Substitutions in a nanobody designed against YgiN

The target is the quinol monooxygenase YgiN from Eubacteriales: MIKVVAHNFVRDGCLSEFLAVVKTLVEETNSLDPGCLSYAMYQDLSDPLRVTCIEEWASEETMNSHLKSAHFRKSVEDLLPYCAKPTEASLYKKLF

The starting binder is a 112-residue nanobody: EVQLVESGGGLVQAGGSLRLSCVASGISIRHHELAWYRQPPGNERDWVATIFGVLTMYADSVKGRFTVSRDNAKNTLYLQMNSLEPEDTATYYCWDNNSKIWGQGTLVTVSS

Here is the predicted structure of the unmutated complex.
């Protein structure tokens, strides 16, 4: 099981556009991607322009299939104009 | 000790190509988010490209001309730079987001 935490840094004035794209991404990921155990977007309580995806995948293989998918790659390209800087992502294994 | 070491920079004429390498030691990069940044003389460090798993992303200014890749067996990140322009002149750095480590940089000079 792989946990992913991906921080997005939304450009001032672009939050609505950003959220529209990621809402579709979340819906498509949960419906289309085998091995997706959890996939949701969270807004930072102190900084509304910081939006974080928290994900769980059954395996590295299922996560990589998601990264290759047309719906994920389309969403990434559509989000670029709305981000102030590149996404920062980290992978974890569950210990407990 | 964890290190990132860039190489492959140099002087090249406009329109030319270079391939940069970033060799990691003391860590495996297999699961890491890695990136290239560049710092033009007298300017801030600008994002160029990112690789995470099979995902690659590029700044608009380099899209179609630069390709980021990696070889996990060699623990090495690459940047293939084609159709170089004088505006690409910069010190290029590799960045490992997971370790929060920069390489030392390699200078690329593109002459007209």
């Amino acid at each position: 099981m792989i946990k992913v935490v991906a921080h997005n840094f939304v450009r001032d004035g672009c939050l609505s556009e950003f959220l529209a794209v990621v809402k579709t991404l979340v819906e498509e990921t949960n419906s289309l991607d085998p091995g997706c155990l959890s996939y949701a977007m969270y807004q930072d309580l102190s900084d509304p322009l910081r939006v974080t995806c928290i994900e769980e995948w059954a395996s590295e293989e299922t996560m990589n299939s998601h990264l290759k998918s047309a719906h994920f790659r389309k969403s990434v390209e559509d989000l670029l104009p709305y981000c102030a800087k590149p996404t920062e992502a980290s992978l974890y294994k569950k210990l407990f | 000790e964890v290190q990132l070491v860039e190489s492959g920079g140099g002087l090249v004429q406009a329109g030319g190509s270079l391939r940069l390498s970033c060799v990691a030691s003391g860590i495996s990069i297999r699961h890491h988010e890695l990136a290239w940044y560049r710092q033009p003389p007298g300017n801030e460090r600008d994002w160029v490209a990112t690789i995470f798993g099979v995902l690659t992303m590029y700044a608009d200014s380099v899209k179609g001309r630069f390709t980021v890749s990696r070889d996990n067996a060699k623990n090495t990140l690459y940047l293939q730079m084609n159709s170089l322009e004088p505006e690409d002149t910069a010190t290029y750095y590799c960045w490992d987001n997971n370790s929060k480590i920069w390489g030392q940089g390699t200078l690329v000079t593109v002459s007209s």

The site spans a helical stretch of the target, from Glu60 to Leu80, and nearby strand and loop residues, Val4 and Pro86 to Leu91. Numbering is sequential along each chain rather than by an antibody scheme. All structures and binding changes here are computed, with nothing measured in the lab. Each candidate is made from and compared with the working design, the best so far. That is initially the starting binder, which cannot be placed on the target with confidence.

1. V54W and L55Q put a large aromatic ring and a polar amide in CDR2, where the old residues have no established contacts. Does the binder attach better than before?

Prediction: No, it attaches less well. Its placement stays uncertain, so contacts offer no explanation. Both substitutions are dropped.

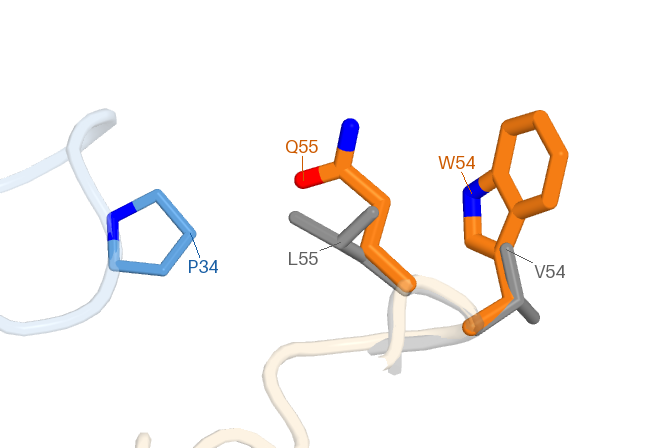
V54W and L55Q near target Pro34, with the old binder laid onto the new pose; close-ups show old side chains in gray, new ones in orange and target residues in blue. In every panel, a dashed line is a polar contact in that particular model; the text goes by what most predictions agree on, which may be fewer bonds.

2. L55V shortens a CDR2 side chain, and K100R exchanges one positive residue for another in CDR3. Neither old residue has a known partner. What is the expected affinity change?

Prediction: A decrease. No reliable pose emerges to show which substitution is responsible, and neither is kept.

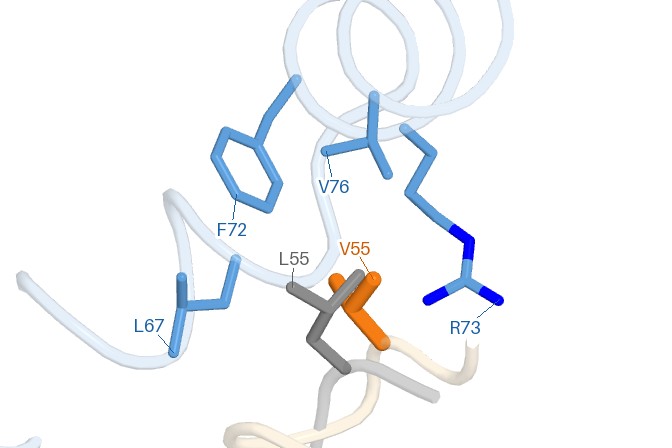
L55V with target Leu67, Phe72, Arg73 and Val76.

3. L55W and N98Y bring aromatic rings to CDR2 and CDR3, again at positions without established contacts. What do they do to the interaction?

Prediction: They loosen it. Large rings can bury considerable surface, but these yield no dependable binding geometry. The working design stands.

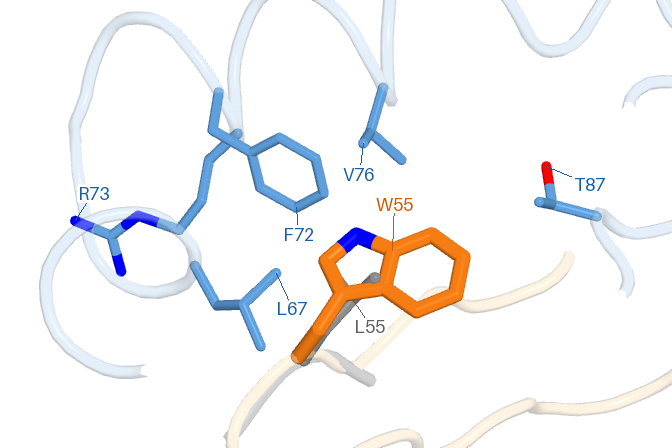
L55W with target Leu67, Phe72, Arg73, Val76 and Thr87.

4. L55Y alone replaces the leucine, whose partners are unknown, with a hydroxyl-bearing ring. Is attachment any better?

Prediction: No, it is poorer. The loss belongs to tyrosine, although the unresolved pose hides the cause. Leu55 stays.

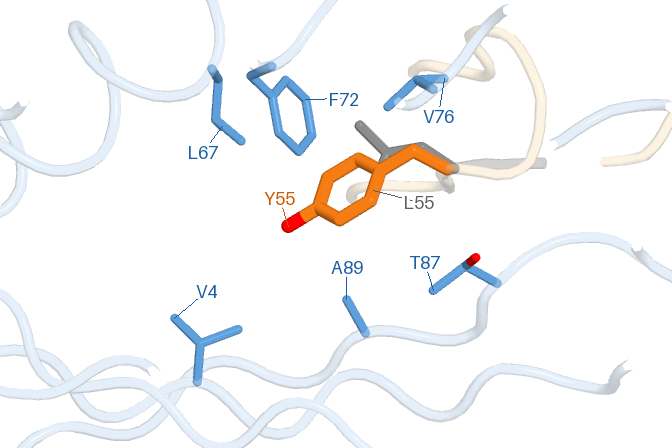
L55Y near target Leu67, Phe72 and Val76, with the old binder laid onto the new pose.

5. F52W enlarges a CDR2 ring, and N97Y adds one to CDR3. Neither original side chain is reliably located on the target. How is affinity expected to change?

Prediction: It falls. The placement is still too doubtful to interpret, and the pair is discarded.

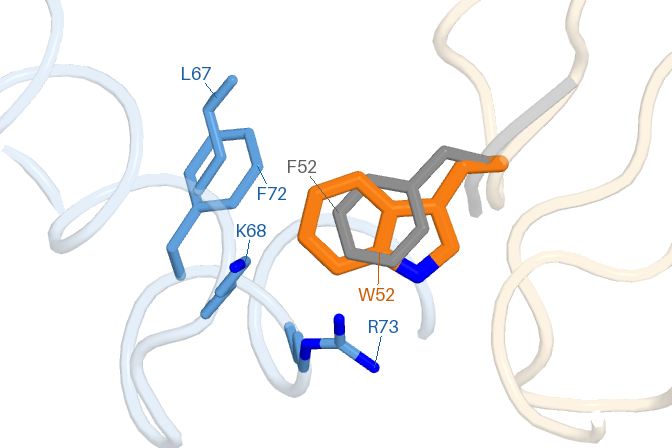
F52W near target Leu67, Lys68, Phe72 and Arg73, with the old binder laid onto the new pose.

6. R30E turns a positive CDR1 residue, with no established partner, into a negative one. What happens to the interaction?

Prediction: It loosens. Repulsion from an acidic part of the target is conceivable, but there is no trustworthy pose to show it. Arg30 is retained.

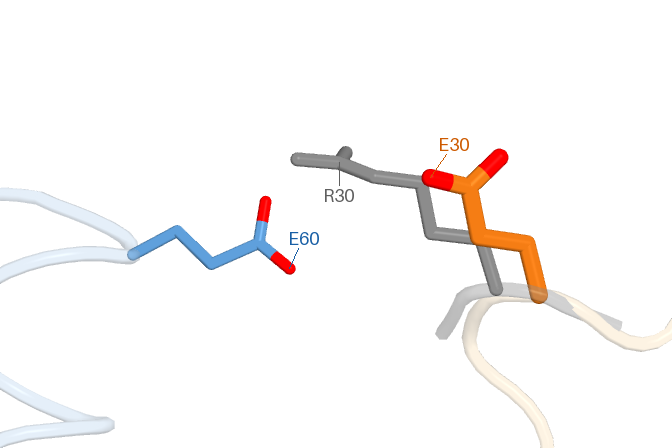
R30E with target Glu60.

7. F52W now comes with N97A, which trims an amide to a methyl group. The old contacts remain unknown. Does this candidate attach better?

Prediction: No, less well, and its position is again unsettled. Tryptophan at 52 has fared poorly with both companions, which casts suspicion on it without isolating it. Neither substitution is kept.

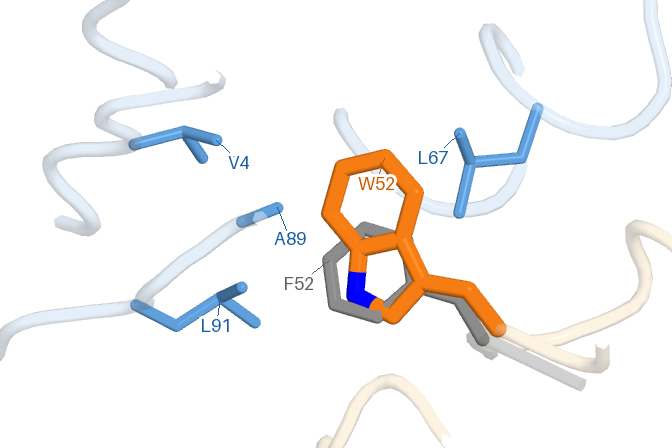
F52W with target Val4, Leu67, Ala89 and Leu91.

8. E33Q removes a negative charge from CDR1, and N97L makes a CDR3 position hydrophobic. Neither old residue has defined contacts. What is the expected affinity change?

Prediction: An increase, and the binder now has a credible pose. Gln33 hydrogen-bonds to the backbone of target Thr87 and Ala89, and both Gln33 and Leu97 rest against target Glu88. An amide can donate and accept hydrogen bonds along a strand edge, whereas the old glutamate may have been repelled by Glu88. The individual shares are unknown, and both substitutions enter the working design.

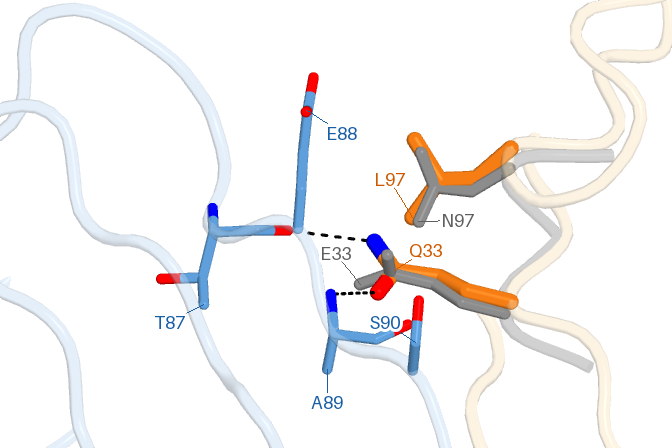
E33Q and N97L with target Thr87, Glu88, Ala89 and Ser90.

9. F52V shrinks a side chain that lies against target Leu67, Ala89 and Leu91, while L97K puts a positive charge in place of the leucine touching target Glu88. What does this do to the interaction?

Prediction: It loosens it greatly, and the pose becomes uncertain again. Valine is probably too short to span the hydrophobic surface between helix and strand, though lysine may share the blame. Any attraction to Glu88 is insufficient, and both are dropped.

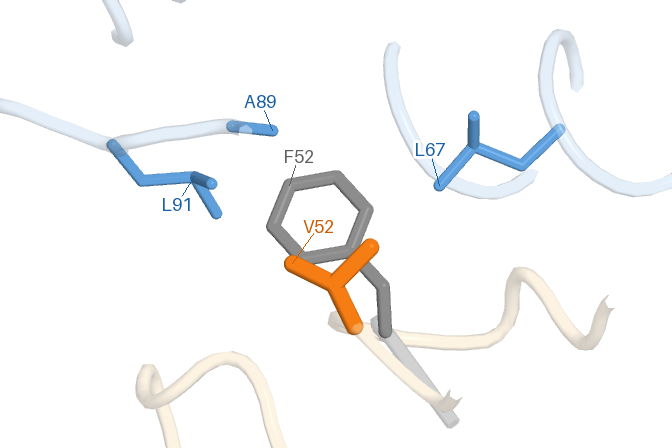
F52V with target Leu67, Ala89 and Leu91.

10. G53M adds a side chain where glycine only grazes target Asn64 and Leu67. L55F replaces a leucine that contacts target Leu67 and Phe72. Does the binder attach better?

Prediction: Yes, far better. Met53 nestles against target Glu60, Met63, Leu67 and Leu91, while Phe55 keeps the leucine's partners and also reaches target Val76. Flexible methionine plausibly fills space that glycine leaves empty, and the ring covers more nonpolar surface. Both are carried forward, with the gain credited to the pair.

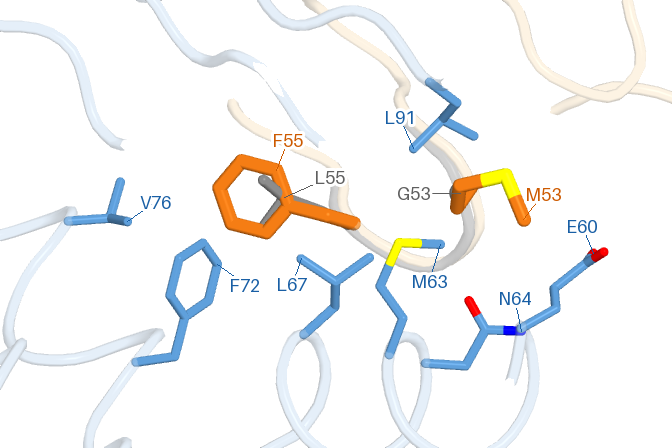
G53M and L55F with target Glu60, Met63, Asn64, Leu67, Phe72, Val76 and Leu91.

11. M53G removes the side chain touching target Glu60, Met63, Leu67 and Leu91, and L97N restores asparagine beside target Glu88. What change in affinity is expected?

Prediction: A large decrease. Gly53 merely brushes target Asn64 and Leu67. Asn97 still touches Glu88 and adds a hydrogen bond to the backbone of target Ala89. Binder Gln33 and Trp47 gain packing on target Glu88 and Leu80, respectively, and binder Lys100 forms a salt bridge with Glu88. These additions apparently cannot replace the buried methionine, although its effect is not isolated. Met53 and Leu97 stay.

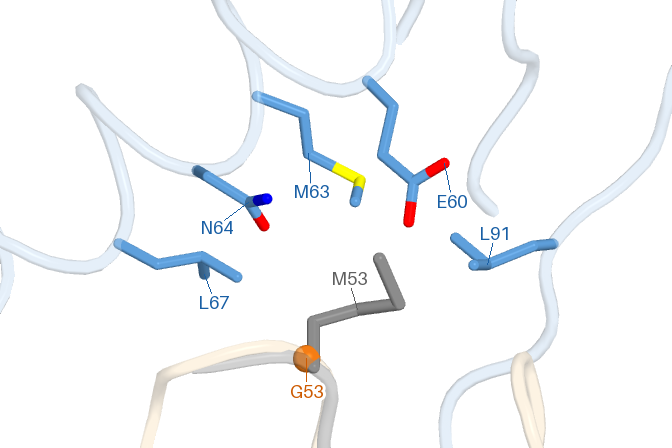
M53G with target Glu60, Met63, Asn64, Leu67 and Leu91.

12. F52Y adds a hydroxyl to the ring against target Leu67, Ala89 and Leu91. F55V shrinks the residue against target Leu67, Phe72 and Val76. How does the interaction respond?

Prediction: It loosens sharply. Tyr52 retains only Ala89, and Val55 loses Val76. Binder Gln33 gains contact with target Glu88, but binder His31, Val54 and Lys63 part from target Leu91, Asn64 and Glu77, respectively. A hydroxyl in nonpolar surroundings, a short valine, or both may shift the whole binder. The pair is discarded.

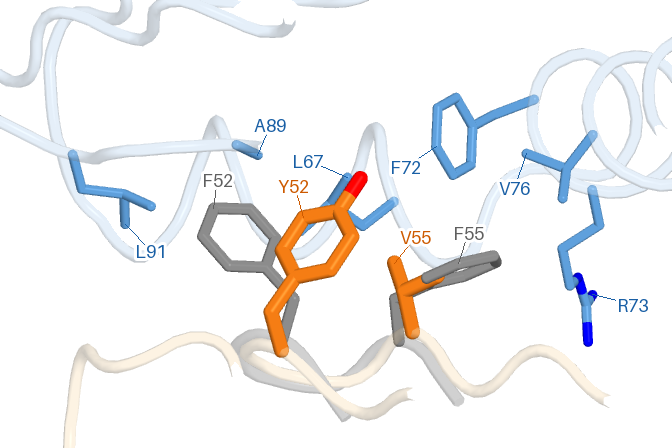
F52Y and F55V with target Leu67, Phe72, Arg73, Val76, Ala89 and Leu91.

13. F55L returns leucine to the position touching target Leu67, Phe72 and Val76, and L97Y places a ring where leucine meets target Glu88. Is attachment better than before?

Prediction: No, about as before. Leu55 touches only Phe72, Tyr97 lies against Glu88, and binder Lys100 gains a salt bridge to Glu88. Either both positions tolerate these residues, or a gain in CDR3 offsets lost packing in CDR2. The working design is unchanged.

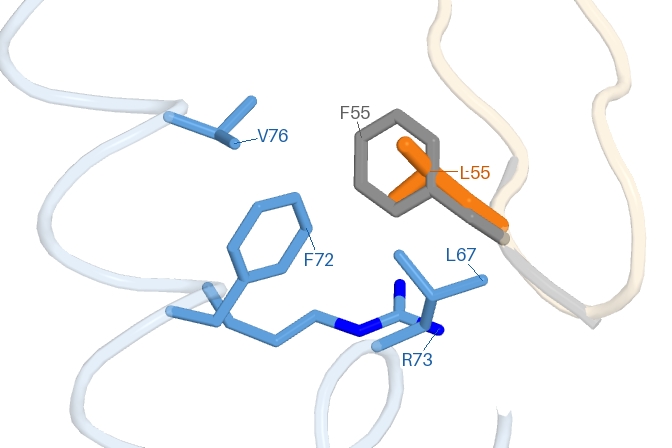
F55L with target Leu67, Phe72, Arg73 and Val76.

14. M53L puts a branched side chain in place of the one against target Glu60, Met63, Leu67 and Leu91. F55Y adds a hydroxyl to the ring against target Leu67, Phe72 and Val76. What is the expected effect on affinity?

Prediction: A decrease. Leu53 no longer reaches Glu60, Tyr55 keeps the same partners, and binder Phe52 loses target Leu67. Leucine may fit less snugly than methionine, and the hydroxyl may be costly to bury, consistent with candidate 4. Neither is adopted.

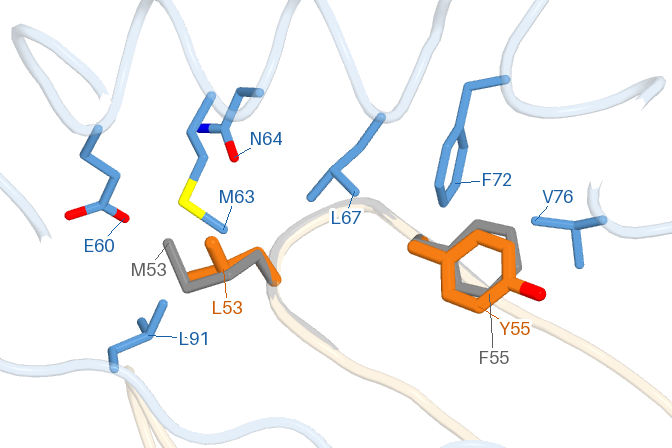
M53L and F55Y with target Glu60, Met63, Asn64, Leu67, Phe72, Val76 and Leu91.

15. R30N removes the arginine that forms a salt bridge with target Glu60. V54N makes polar a residue resting on target Asn64, Leu67 and Lys68. What do they do to the interaction?

Prediction: They loosen it. Asn30 has no lasting partner. Asn54 hydrogen-bonds to the backbone of Asn64 and still touches Asn64 and Lys68, but loses Leu67, while binder His31 gains packing on Glu60. The lost charge pair and hydrophobic contact probably outweigh these gains, and the former would also explain candidate 6. Both are dropped.

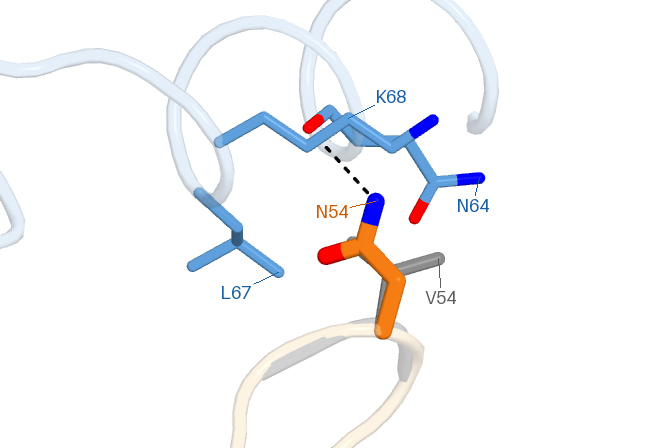
V54N with target Asn64, Leu67 and Lys68.

16. T56A trims a CDR2 threonine that makes no persistent contact with the target. Does the binder attach better?

Prediction: Yes, it attaches better. Ala56 has no steady partner either, but the backbone of binder Val54 now hydrogen-bonds to target Arg73, and binder Phe55 also leans on Arg73. The benefit seems indirect: removing a branched side chain may let the loop settle closer to the helix. T56A joins the working design.

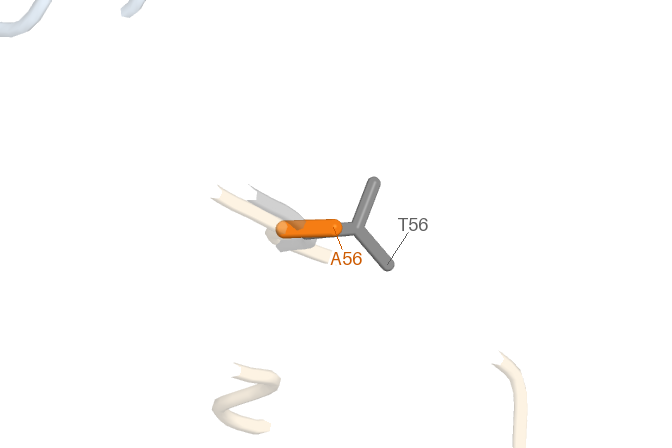
T56A, with no target residue near enough to be drawn.

17. M57E puts a charge in place of the methionine against target Val76, and Y58T shrinks a residue that only skims target Leu80. What is the expected affinity change?

Prediction: A large decrease, leaving no reliable pose. Glutamate is a poor match for a hydrophobic valine, and Tyr58 may support the binder's own structure, but the effects cannot be separated. Neither is kept.

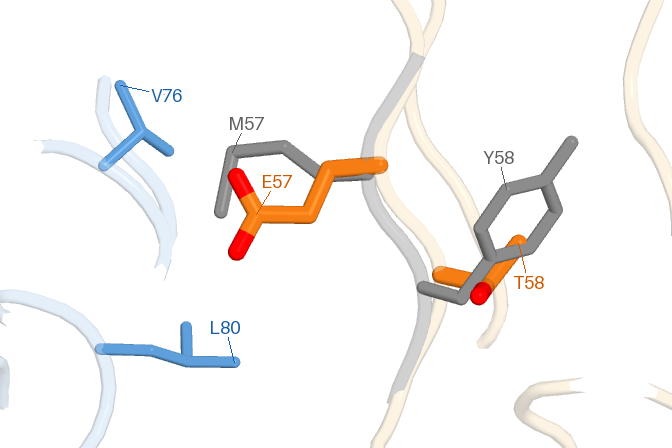
M57E and Y58T near target Val76 and Leu80, with the candidate laid onto the working design's pose.

The best design overall is candidate 16, carrying E33Q, G53M, L55F, T56A and N97L. It has a confidently modelled interface and is predicted to bind far better than the starting nanobody.

Its sequence is: EVQLVESGGGLVQAGGSLRLSCVASGISIRHHQLAWYRQPPGNERDWVATIFMVFAMYADSVKGRFTVSRDNAKNTLYLQMNSLEPEDTATYYCWDLNSKIWGQGTLVTVSS

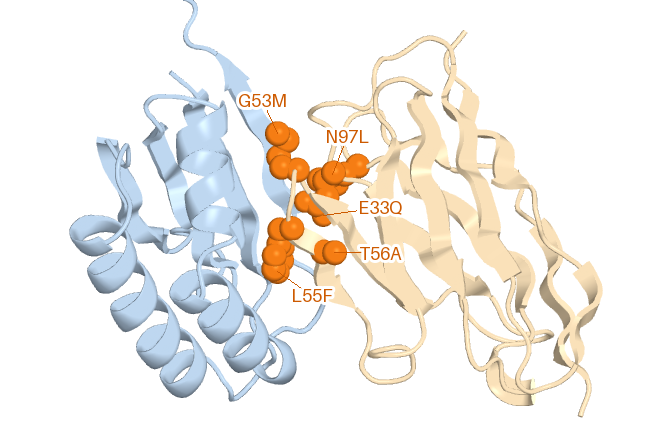
The final complex, with the target in pale blue, the binder in pale orange and side chains that differ from the start as orange spheres.

For this target, the predictions favor a hydrophobic CDR2 gathered around target Leu67. Binder Phe52 spans helix and strand, long and flexible Met53 reaches target Met63 and Leu91, and Val54 lies along the helix. Phe55 covers target Phe72 and Val76, though leucine may serve there too. A small alanine at 56 appears to help the loop meet target Arg73. Binder Met57 and framework Trp47 extend the nonpolar surface to target Val76, Leu80 and Pro86.

Around this core, the predictions favor a neutral amide at binder position 33 for the backbone of target Thr87 and Ala89, and leucine, or perhaps tyrosine, at 97 against target Glu88. Binder Arg30 and His31 engage target Glu60, and binder Lys63 pairs with target Glu77.

They argue against losing the positive charge at binder position 30, replacing Phe52, shortening Met53, putting valine, tryptophan or tyrosine at 55, and adding polar or charged groups to the hydrophobic face of CDR2. Most of these warnings come from paired substitutions, so they are firmer for the combinations than for any single residue.